# Designing a minibinder against a nucleotidyltransferase domain-containing protein

How can a small protein grip a surface that is partly oily and partly charged? Nonpolar side chains favor burial, while charged ones give up their water reluctantly unless a polar partner replaces it. This was the problem posed by a helix and neighboring loops on the target, a nucleotidyltransferase domain-containing protein from unclassified Caldilineaceae.

Target sequence: MPFDTSVLDEAIERRSKRLEEERKRLFAQTISLLDKHSCHFGIRSAYIFGSLAQPRRFREHSDVDIAIETSRPELLTEAIGRFSSLLERDVDLVDLSVVPFADRIRREGVPWTPKSS

Starting binder, 89 residues: HRPRDEDREERALRRLRRLLRAYLEGPDPEAQESLRRFLDEEQDELPEEVRRILAQLAFILRAADQNPAAASEAKPAIPRIEQFLDSLR

Folding the sequences together gives this model.
């Protein structure tokens, strides 16, 4: 009788489903923080990228990856610390004006902009 | 959930990962025997869901003298078990 992988298959599926629900929850939290704090940090636009932005790619200890266009680049380190603290997770916050892979981020990331006001 | 239990569990998972890799990579009777001993002696150090996944493998390795073909038939599942263990980190 061949090796039965049904217990393994069920465990993989259950964990994949749990992690995808966690991805969706964390993504919504990230949007909320951008909505609330963007004005203070001068964030004019953002892209959420990496595994957080990709269905079924999120892992237990994935970082939150955000690329921004900012009028206040001197606040970048403070923003990293604030978002990391509030999300209780490592945040990789990069300035789109200086990263060599900006075109890839714009192509593959999920855009965010402030509400019209 | 105690900090010492997490350390033991993490060490056990690392040892399991290495033993599975060694078992997969060669027709080495010593690698198979080391994995069998670990599963017999250290299984209680593993998370319950990992123990459930490994139950059939443990049974097969206990009986490997009598049914060595079954042990080799388990090898294709090992990369997927390793992926599951990696997802726990």
């Amino acid at each position: 009788m061949p090796f039965d992988t049904s217990v393994l298959d069920e465990a993989i599926e259950r964990r994949s489903k749990r992690l995808e629900e966690e991805r969706k929850r964390l993504f919504a939290q990230t949007i909320s923080l951008l909505d609330k704090h963007s004005c203070h940090f001068g964030i004019r636009s953002a892209y959420i990228f990496g595994s957080l932005a990709q269905p079924r790619r999120f892992r237990e200890h994935s970082d939150v990856d955000i690329a921004i266009e900012t009028s206040r680049p001197e606040l970048l380190t403070e923003a990293i610390g604030r978002f990391s603290s509030l999300l209780e997770r490592d945040v990789d916050l990069v300035d789109l004006s200086v990263v060599p892979f900006a075109d890839r981020i714009r192509r593959e990331g999920v855009p965010w902009t402030p509400k019209s006001s | 959930h105690r900090p010492r239990d997490e350390d033991r569990e993490e060490r056990a998972l690392r040892r399991l990962r290495r033993l599975l890799r060694a078992y997969l990579e060669g027709p080495d009777p010593e690698a198979q025997e080391s994995l069998r001993r670990f599963l017999d002696e250290e299984q209680d150090e593993l998370p319950e869901e990992v123990r459930r996944i490994l139950a059939q493998l443990a049974f097969i390795l206990r009986a490997a003298d009598q049914n060595p073909a079954a042990a080799s038939e388990a090898k294709p599942a090992i990369p997927r078990i390793e992926q599951f263990l990696d997802s726990l980190r």

All structures and binding outcomes here were computed from models of the complex, not measured.

The target's helix presented nonpolar Leu8, Ala11, Ile12 and Leu19 among charged Asp9, Arg14 and Arg15. One loop supplied Phe3 and Asp4, and another Arg59, Glu60 and His61. The binder faced this site with its third and fourth helices. Each variant below edited the binder and was compared with the baseline, the best design up to that point.

## Phenylalanine 84 to leucine, serine 87 to threonine, arginine 89 to histidine

Taken together, these edits appeared to disfavor predicted binding. In the fourth helix, Phe84 had rested against target Ala11, Ile12 and Arg15, and Ser87 had hydrogen-bonded to Arg15. The terminal Arg89 had only grazed target His61. The variant had no reliable placement on the target. Leucine may have covered the helix less well than an aromatic ring, but no edit was isolated.

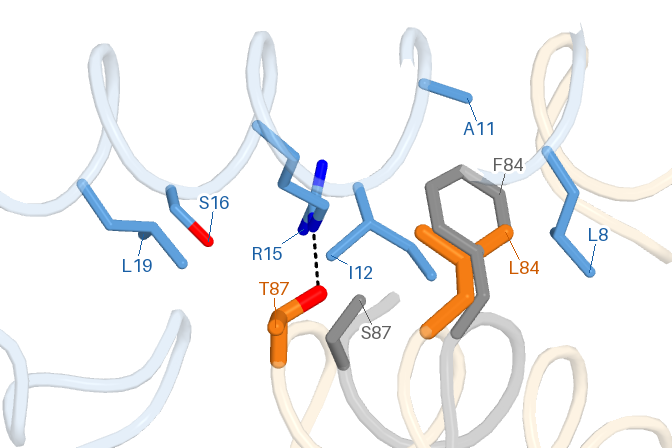
Phenylalanine 84 to leucine and serine 87 to threonine near target Ala11, Ile12 and Arg15, with old side chains gray, new ones orange and target residues blue. The close-ups each come from a single predicted structure, whose polar contacts are dashed; only those that persist from model to model count as bonds in the text.

## Leucine 57 to phenylalanine

The leucine 57 to phenylalanine change seemed to hurt predicted binding. Leu57, in the third helix, had lightly touched target Phe3, and its replacement left the binding geometry uncertain. Aromatic rings can pair favorably, but this one may have lacked room.

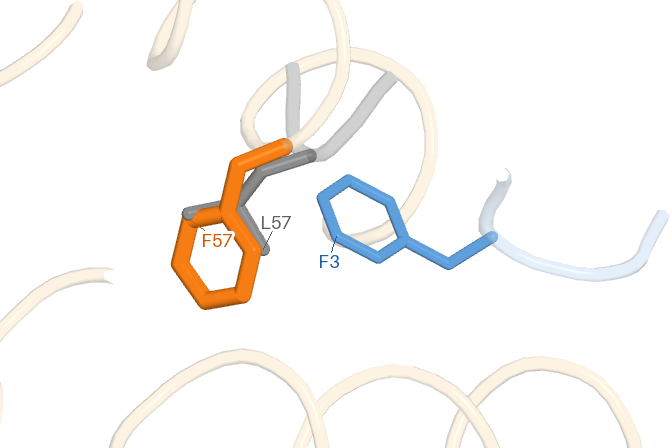
Leucine 57 to phenylalanine beside target Phe3.

## Glutamine 56 to arginine, isoleucine 81 to arginine, arginine 89 to phenylalanine

The computed binding verdict for these edits: worsened. Gln56 had lain against target Phe3 and Asp4, hydrogen-bonding to the Asp4 backbone, while Ile81 had packed against target Leu8. No dependable complex emerged. A charge at the nonpolar contact of position 81 was one plausible cause.

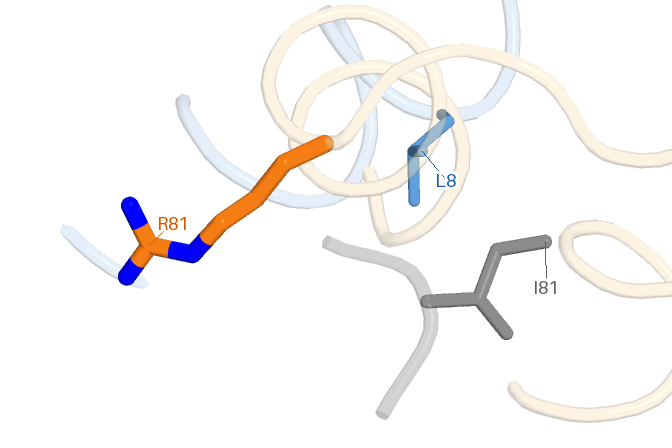
Isoleucine 81 to arginine near target Leu8, with the variant overlaid on the baseline's pose.

## Leucine 88 to methionine

Predicted affinity after leucine 88 to methionine was essentially unchanged. Near the end of the fourth helix, both side chains leaned on target Arg15, whose hydrocarbon stem can accept nonpolar neighbors. Binder Glu49 gained a salt bridge to Arg15 and Arg89 a backbone hydrogen bond to target His61, while Ser87 lost its backbone bond to Arg15. The starting design remained the baseline.

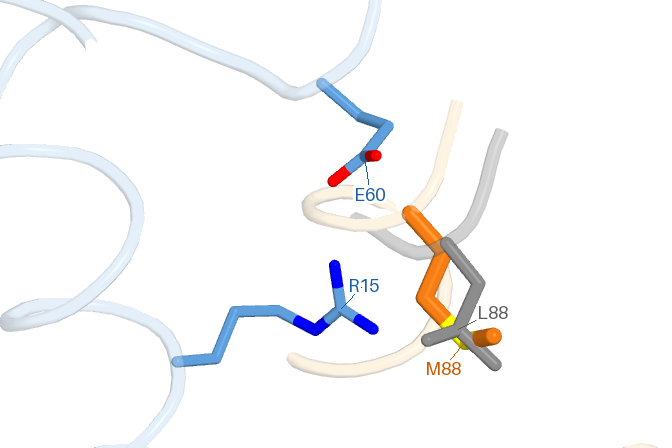
Leucine 88 to methionine near target Arg15 and Glu60.

## Valine 50 to alanine, isoleucine 53 to valine, alanine 77 to valine

Should the binder carry these edits, its affinity was predicted to hold roughly steady. Position 50 made no lasting target contact in either form. Shortening residue 53 kept target Leu8 but gave up Ala11, while enlarging residue 77 added target Thr5 to its Phe3 contact. Binder Glu49 also formed salt bridges with target Arg15 and Arg18. Gains and losses may have cancelled, and the edits were not kept.

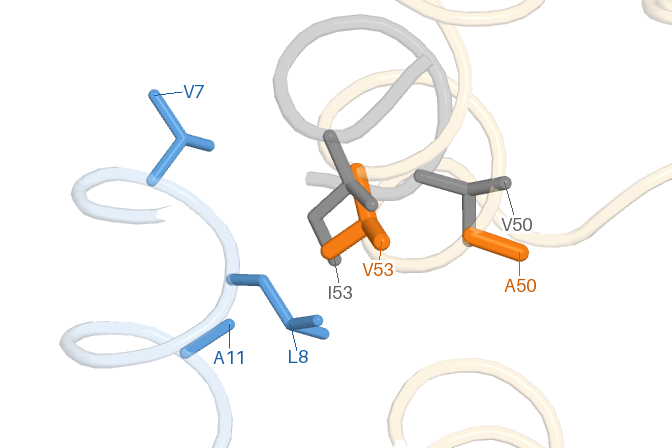
Isoleucine 53 to valine and valine 50 to alanine, with target Val7, Leu8 and Ala11.

## Leucine 88 to aspartate

Edited from leucine 88 to aspartate, the binder was expected to bind more strongly. Nonpolar contact with target Arg15 gave way to a salt bridge, and the residue gained a backbone hydrogen bond to target His61. Binder Leu57 now packed against target Phe3, and Phe84 against Leu8. These gains probably outweighed placing a negative charge near target Glu60. This variant became the baseline.

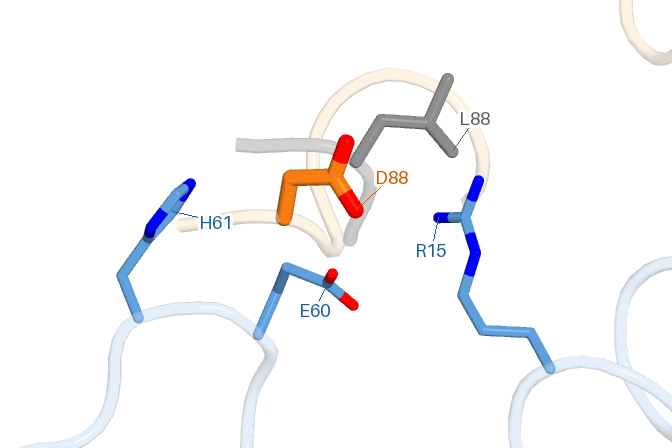
Leucine 88 to aspartate with target Arg15, Glu60 and His61.

## Asparagine 67 to leucine, alanine 77 to valine, arginine 89 to alanine

As a set, these edits appeared to disfavor predicted binding strongly, and the model found no convincing arrangement. Only Ala77 had steadily touched the target, at Phe3; Asn67 and Arg89 lay in loops. Valine 77 had been tolerated earlier in different company, so the contacts did not explain the loss.

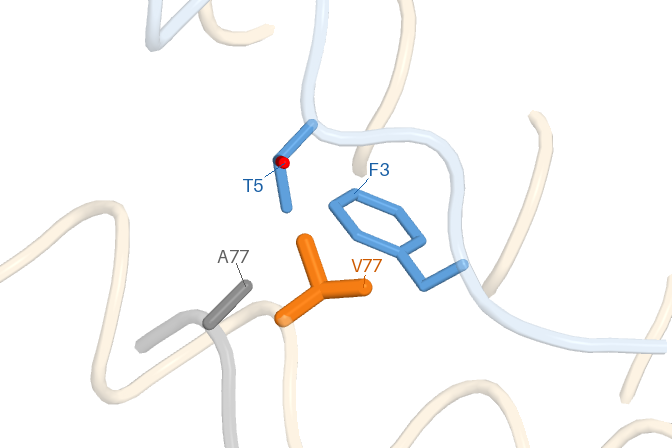
Alanine 77 to valine near target Phe3 and Thr5, with the variant overlaid on the baseline's pose.

## Leucine 57 to phenylalanine, with aspartate 88 present

On this baseline, the leucine 57 to phenylalanine change seemed to hurt predicted binding badly. Leu57 had by now settled against target Phe3, and the ring again left no trustworthy complex. Losses in both backgrounds suggested that this space suited leucine's size and shape.

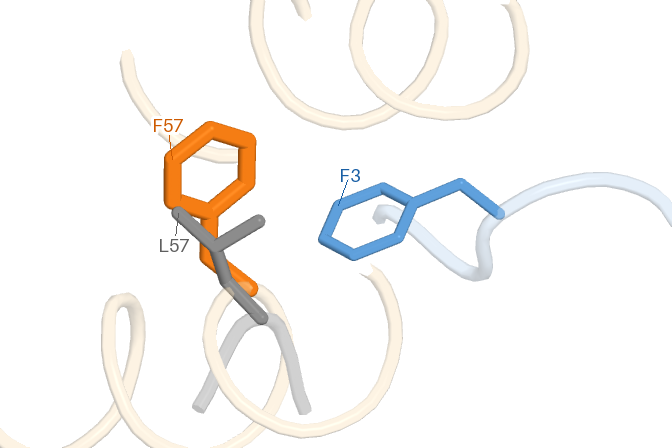
Leucine 57 to phenylalanine beside target Phe3, with the variant overlaid on the baseline's pose.

## Glutamate 49 to glutamine, glutamine 56 to methionine, phenylalanine 84 to arginine, serine 87 to threonine

The modelled binding verdict for these edits: much worsened. Glu49 had formed a salt bridge with target Arg14, Gln56 and Ser87 had supplied hydrogen bonds, and Phe84 had spanned target Leu8, Ala11, Ile12 and Arg15. The variant could not be placed with confidence. Arginine 84 would bring positive charge to a nonpolar patch beside Arg15, although any of the edits could have contributed.

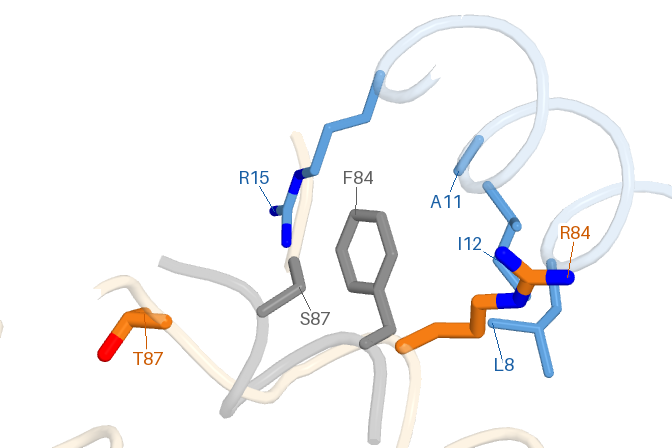
Phenylalanine 84 to arginine and serine 87 to threonine near target Leu8, Ala11, Ile12 and Arg15, with the variant overlaid on the baseline's pose.

## Serine 72 to glutamate, glutamate 73 to alanine, serine 87 to leucine

Predicted affinity after these edits improved. Positions 72 and 73, early in the fourth helix, had little or no target contact before or after. Leu87 gave up serine's hydrogen bond to target Arg15 but nestled against Ile12, Arg15, Leu19 and Arg59, and its backbone bonded to that of target Glu60. Binder Gln83 also reached Ile12. Broader nonpolar burial was the likeliest explanation, though leucine was not tested alone. All three edits entered the baseline.

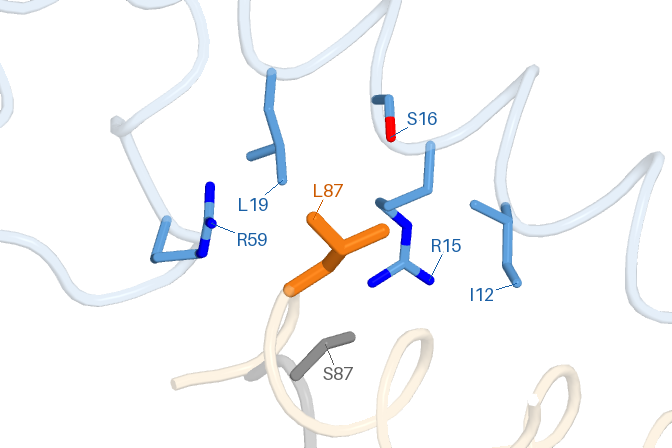
Serine 87 to leucine among target Ile12, Arg15, Leu19 and Arg59.

## Arginine 2 to glutamate, glutamate 6 to lysine, isoleucine 53 to glycine, arginine 80 to histidine

With these edits, the binder's affinity was predicted to fall. Positions 2 and 6 lost faint contacts with target His61. Ile53 had covered target Leu8 and Ala11, whereas glycine merely brushed Val7 and Leu8. His80 traded arginine's salt bridge with target Asp9 for a hydrogen bond, and its Leu8 contact for Thr5. Thinner packing and the lost charge pair may both have mattered.

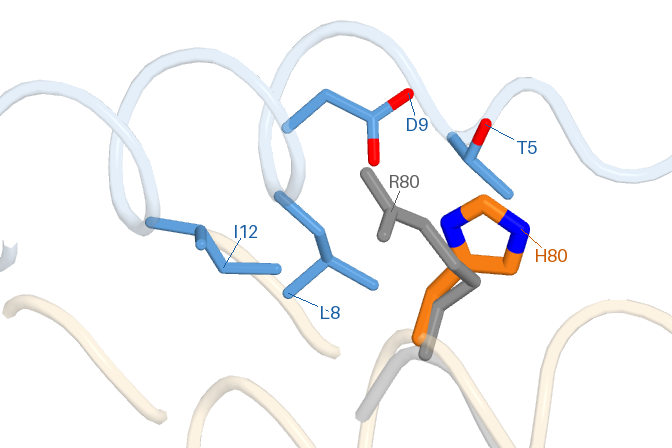
Arginine 80 to histidine with target Thr5, Leu8, Asp9 and Ile12.

## Aspartate 86 to tyrosine

Edited from aspartate 86 to tyrosine, the binder was expected to bind less strongly. Asp86, in the fourth helix, had only skimmed target Arg59, and tyrosine made no sustained contact. So small a difference did not readily account for the result.

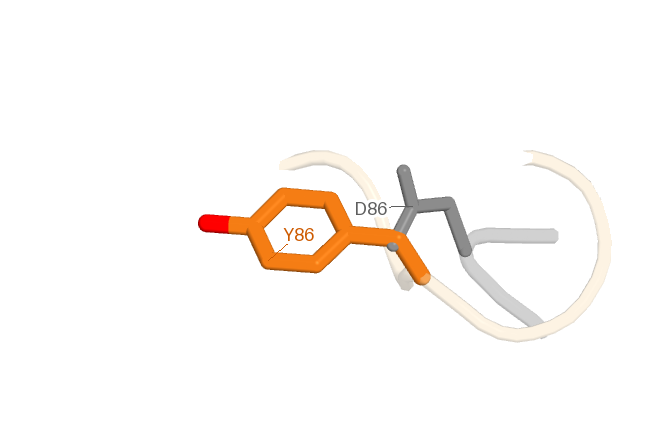
Aspartate 86 to tyrosine, with the old binder overlaid on the new pose and no target residue near enough to draw.

## Aspartate 88 to tyrosine

Taken on its own, aspartate 88 to tyrosine appeared to favor predicted binding. The salt bridge to target Arg15 disappeared, but tyrosine both lay against that arginine and hydrogen-bonded to it. It also removed the negative charge near target Glu60, so it may have kept aspartate's polar benefit without the repulsion. The edit was carried forward, although binder Ile60 and Ile81 loosened their contacts with target Phe3 and Leu8, respectively.

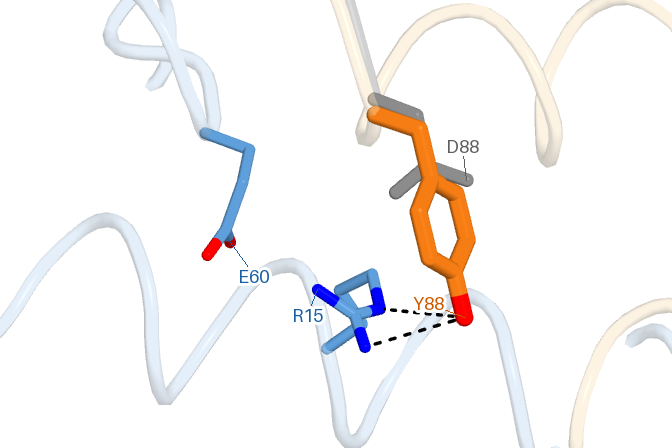
Aspartate 88 to tyrosine with target Arg15 and Glu60.

## Isoleucine 81 to valine

The isoleucine 81 to valine change seemed to hurt predicted binding severely, leaving no well-defined complex. Ile81 had only lightly touched target Phe3 and Leu8 in this baseline, so direct contacts hardly explained the cost of one carbon. It may have helped support the binder's own helix packing.

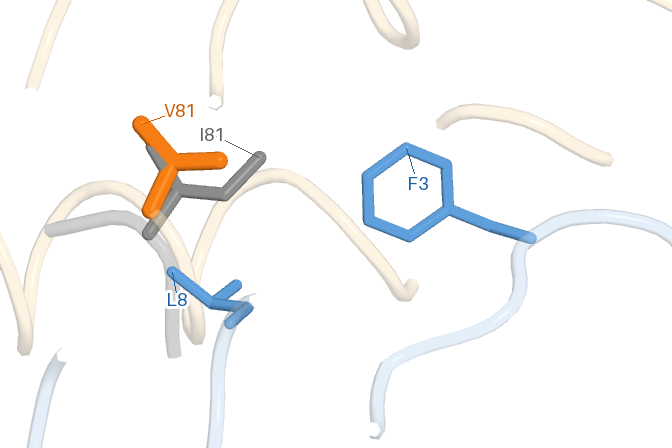
Isoleucine 81 to valine near target Phe3 and Leu8.

## Glutamine 56 to tryptophan, arginine 80 to leucine, glutamine 83 to serine

The computed binding verdict for these edits: much worsened. Gln56 had hydrogen-bonded to the target's Asp4 backbone, Arg80 had paired with Asp9, and Gln83 had rested on Ile12. No reliable binding mode remained. Leucine could not form the salt bridge and tryptophan may have crowded the loop, but their effects could not be separated.

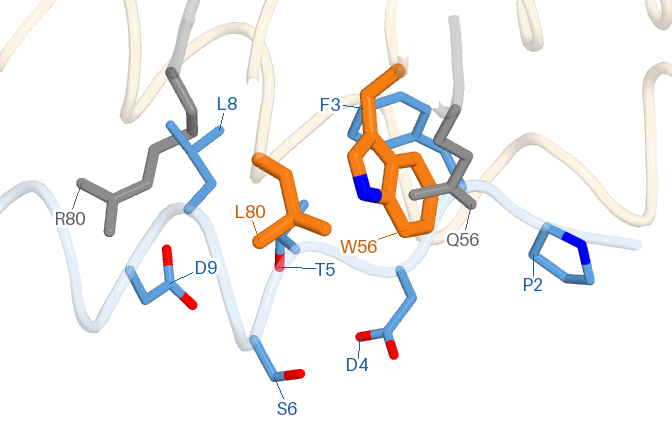
Glutamine 56 to tryptophan and arginine 80 to leucine near target Phe3, Asp4, Leu8 and Asp9, with the variant overlaid on the baseline's pose.

## Histidine 1 to serine

Predicted affinity after histidine 1 to serine was about the same. The binder's first residue lost only a glancing contact with target Asp90, outside the main site. The baseline stood.

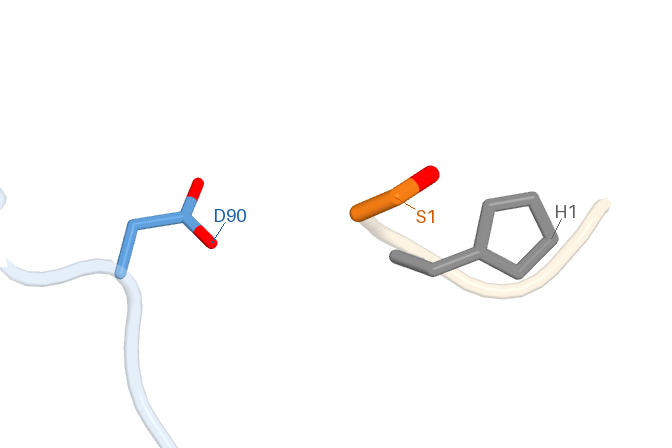
Histidine 1 to serine with target Asp90.

## Arginine 2 to tyrosine, isoleucine 60 to valine, aspartate 86 to histidine, tyrosine 88 to methionine

Should the binder carry these edits, its affinity was predicted to rise. Position 2 let go of target His61. Val60 sat more firmly against target Phe3 than isoleucine had, and His86 packed against target Arg59 where aspartate had made a backbone hydrogen bond. Met88 stayed against target Arg15 without tyrosine's hydrogen bond, and binder Ile81 regained its hold on Leu8. Better overall fit may have been responsible, but no single edit could be credited. All four joined the baseline.

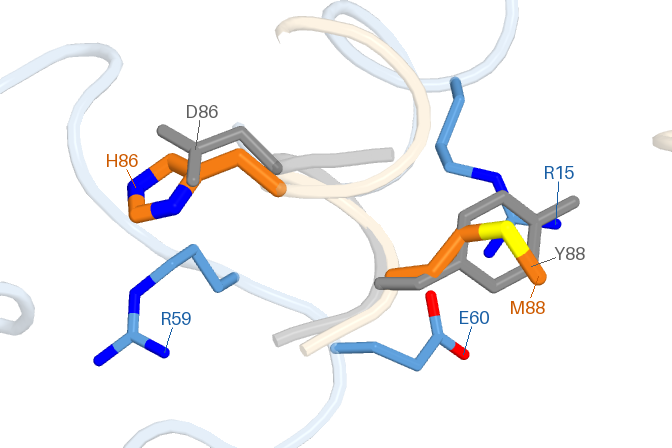
Tyrosine 88 to methionine and aspartate 86 to histidine with target Arg15, Arg59 and Glu60.

## Glutamate 30 to arginine, isoleucine 53 to proline, arginine 89 to glutamine

Edited in this way, the binder was expected to bind far less strongly. Position 30, in the second helix, stayed clear of the target, and Gln89 added a backbone bond to target Glu60 alongside that to His61. Pro53 kept target Leu8 but lost Ala11. Nearby, binder Gln56 lost its hydrogen bond to Asp4 and Val60 its packing with Phe3. Proline lacks a backbone amide hydrogen and may have distorted the third helix.

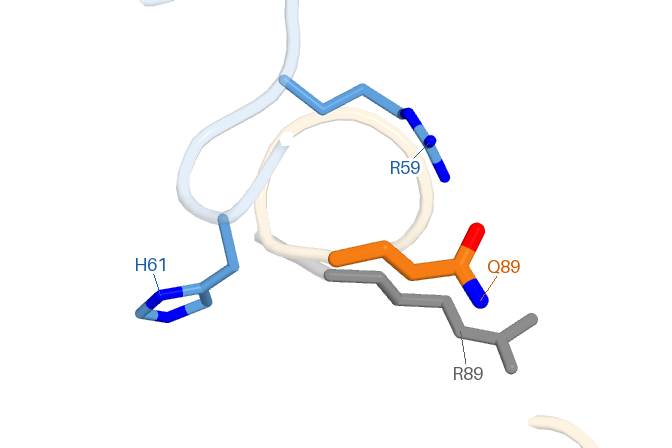
Arginine 89 to glutamine with target Arg59 and His61.

## The resulting design and the target's preferences

The best design differed from the start by Tyr2, Val60, Glu72, Ala73, His86, Leu87 and Met88. Its predicted binding was far better, and its interface was modelled with confidence.

Final sequence: HYPRDEDREERALRRLRRLLRAYLEGPDPEAQESLRRFLDEEQDELPEEVRRILAQLAFVLRAADQNPAAAEAAKPAIPRIEQFLHLMR

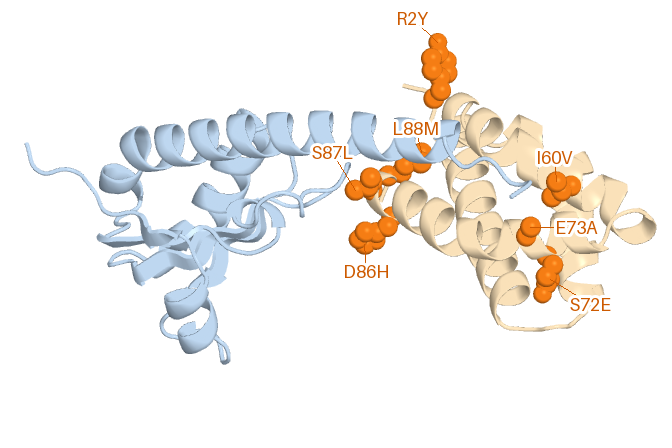
The whole final complex, with the target pale blue, the binder pale orange and side chains that differ from the start as orange spheres.

The predictions favored a closely fitted nonpolar face. Binder Leu57, Val60, Ala74 and Ala77 surrounded target Phe3, while Ile53 and Ile81 covered Leu8. Aromatic Phe84 lay across target Ala11, Ile12 and Arg15, and Leu87 extended the face to Leu19.

The favored designs also kept polar partners at the margins: binder Gln56 for the target's Asp4 backbone, Arg80 for Asp9, and Glu49 for Arg14 or Arg15. Position 88 engaged target Arg15 through several chemistries, with tyrosine preferred to aspartate, aspartate to leucine, and methionine serving in the final combination.

The clearest things to avoid, according to the predictions, were phenylalanine at binder position 57, valine at 81 and tyrosine at 86, each tested alone. Combined edits gave less certain warnings against arginine at 81 or 84, glycine or proline at 53, and replacing Gln56 or Arg80.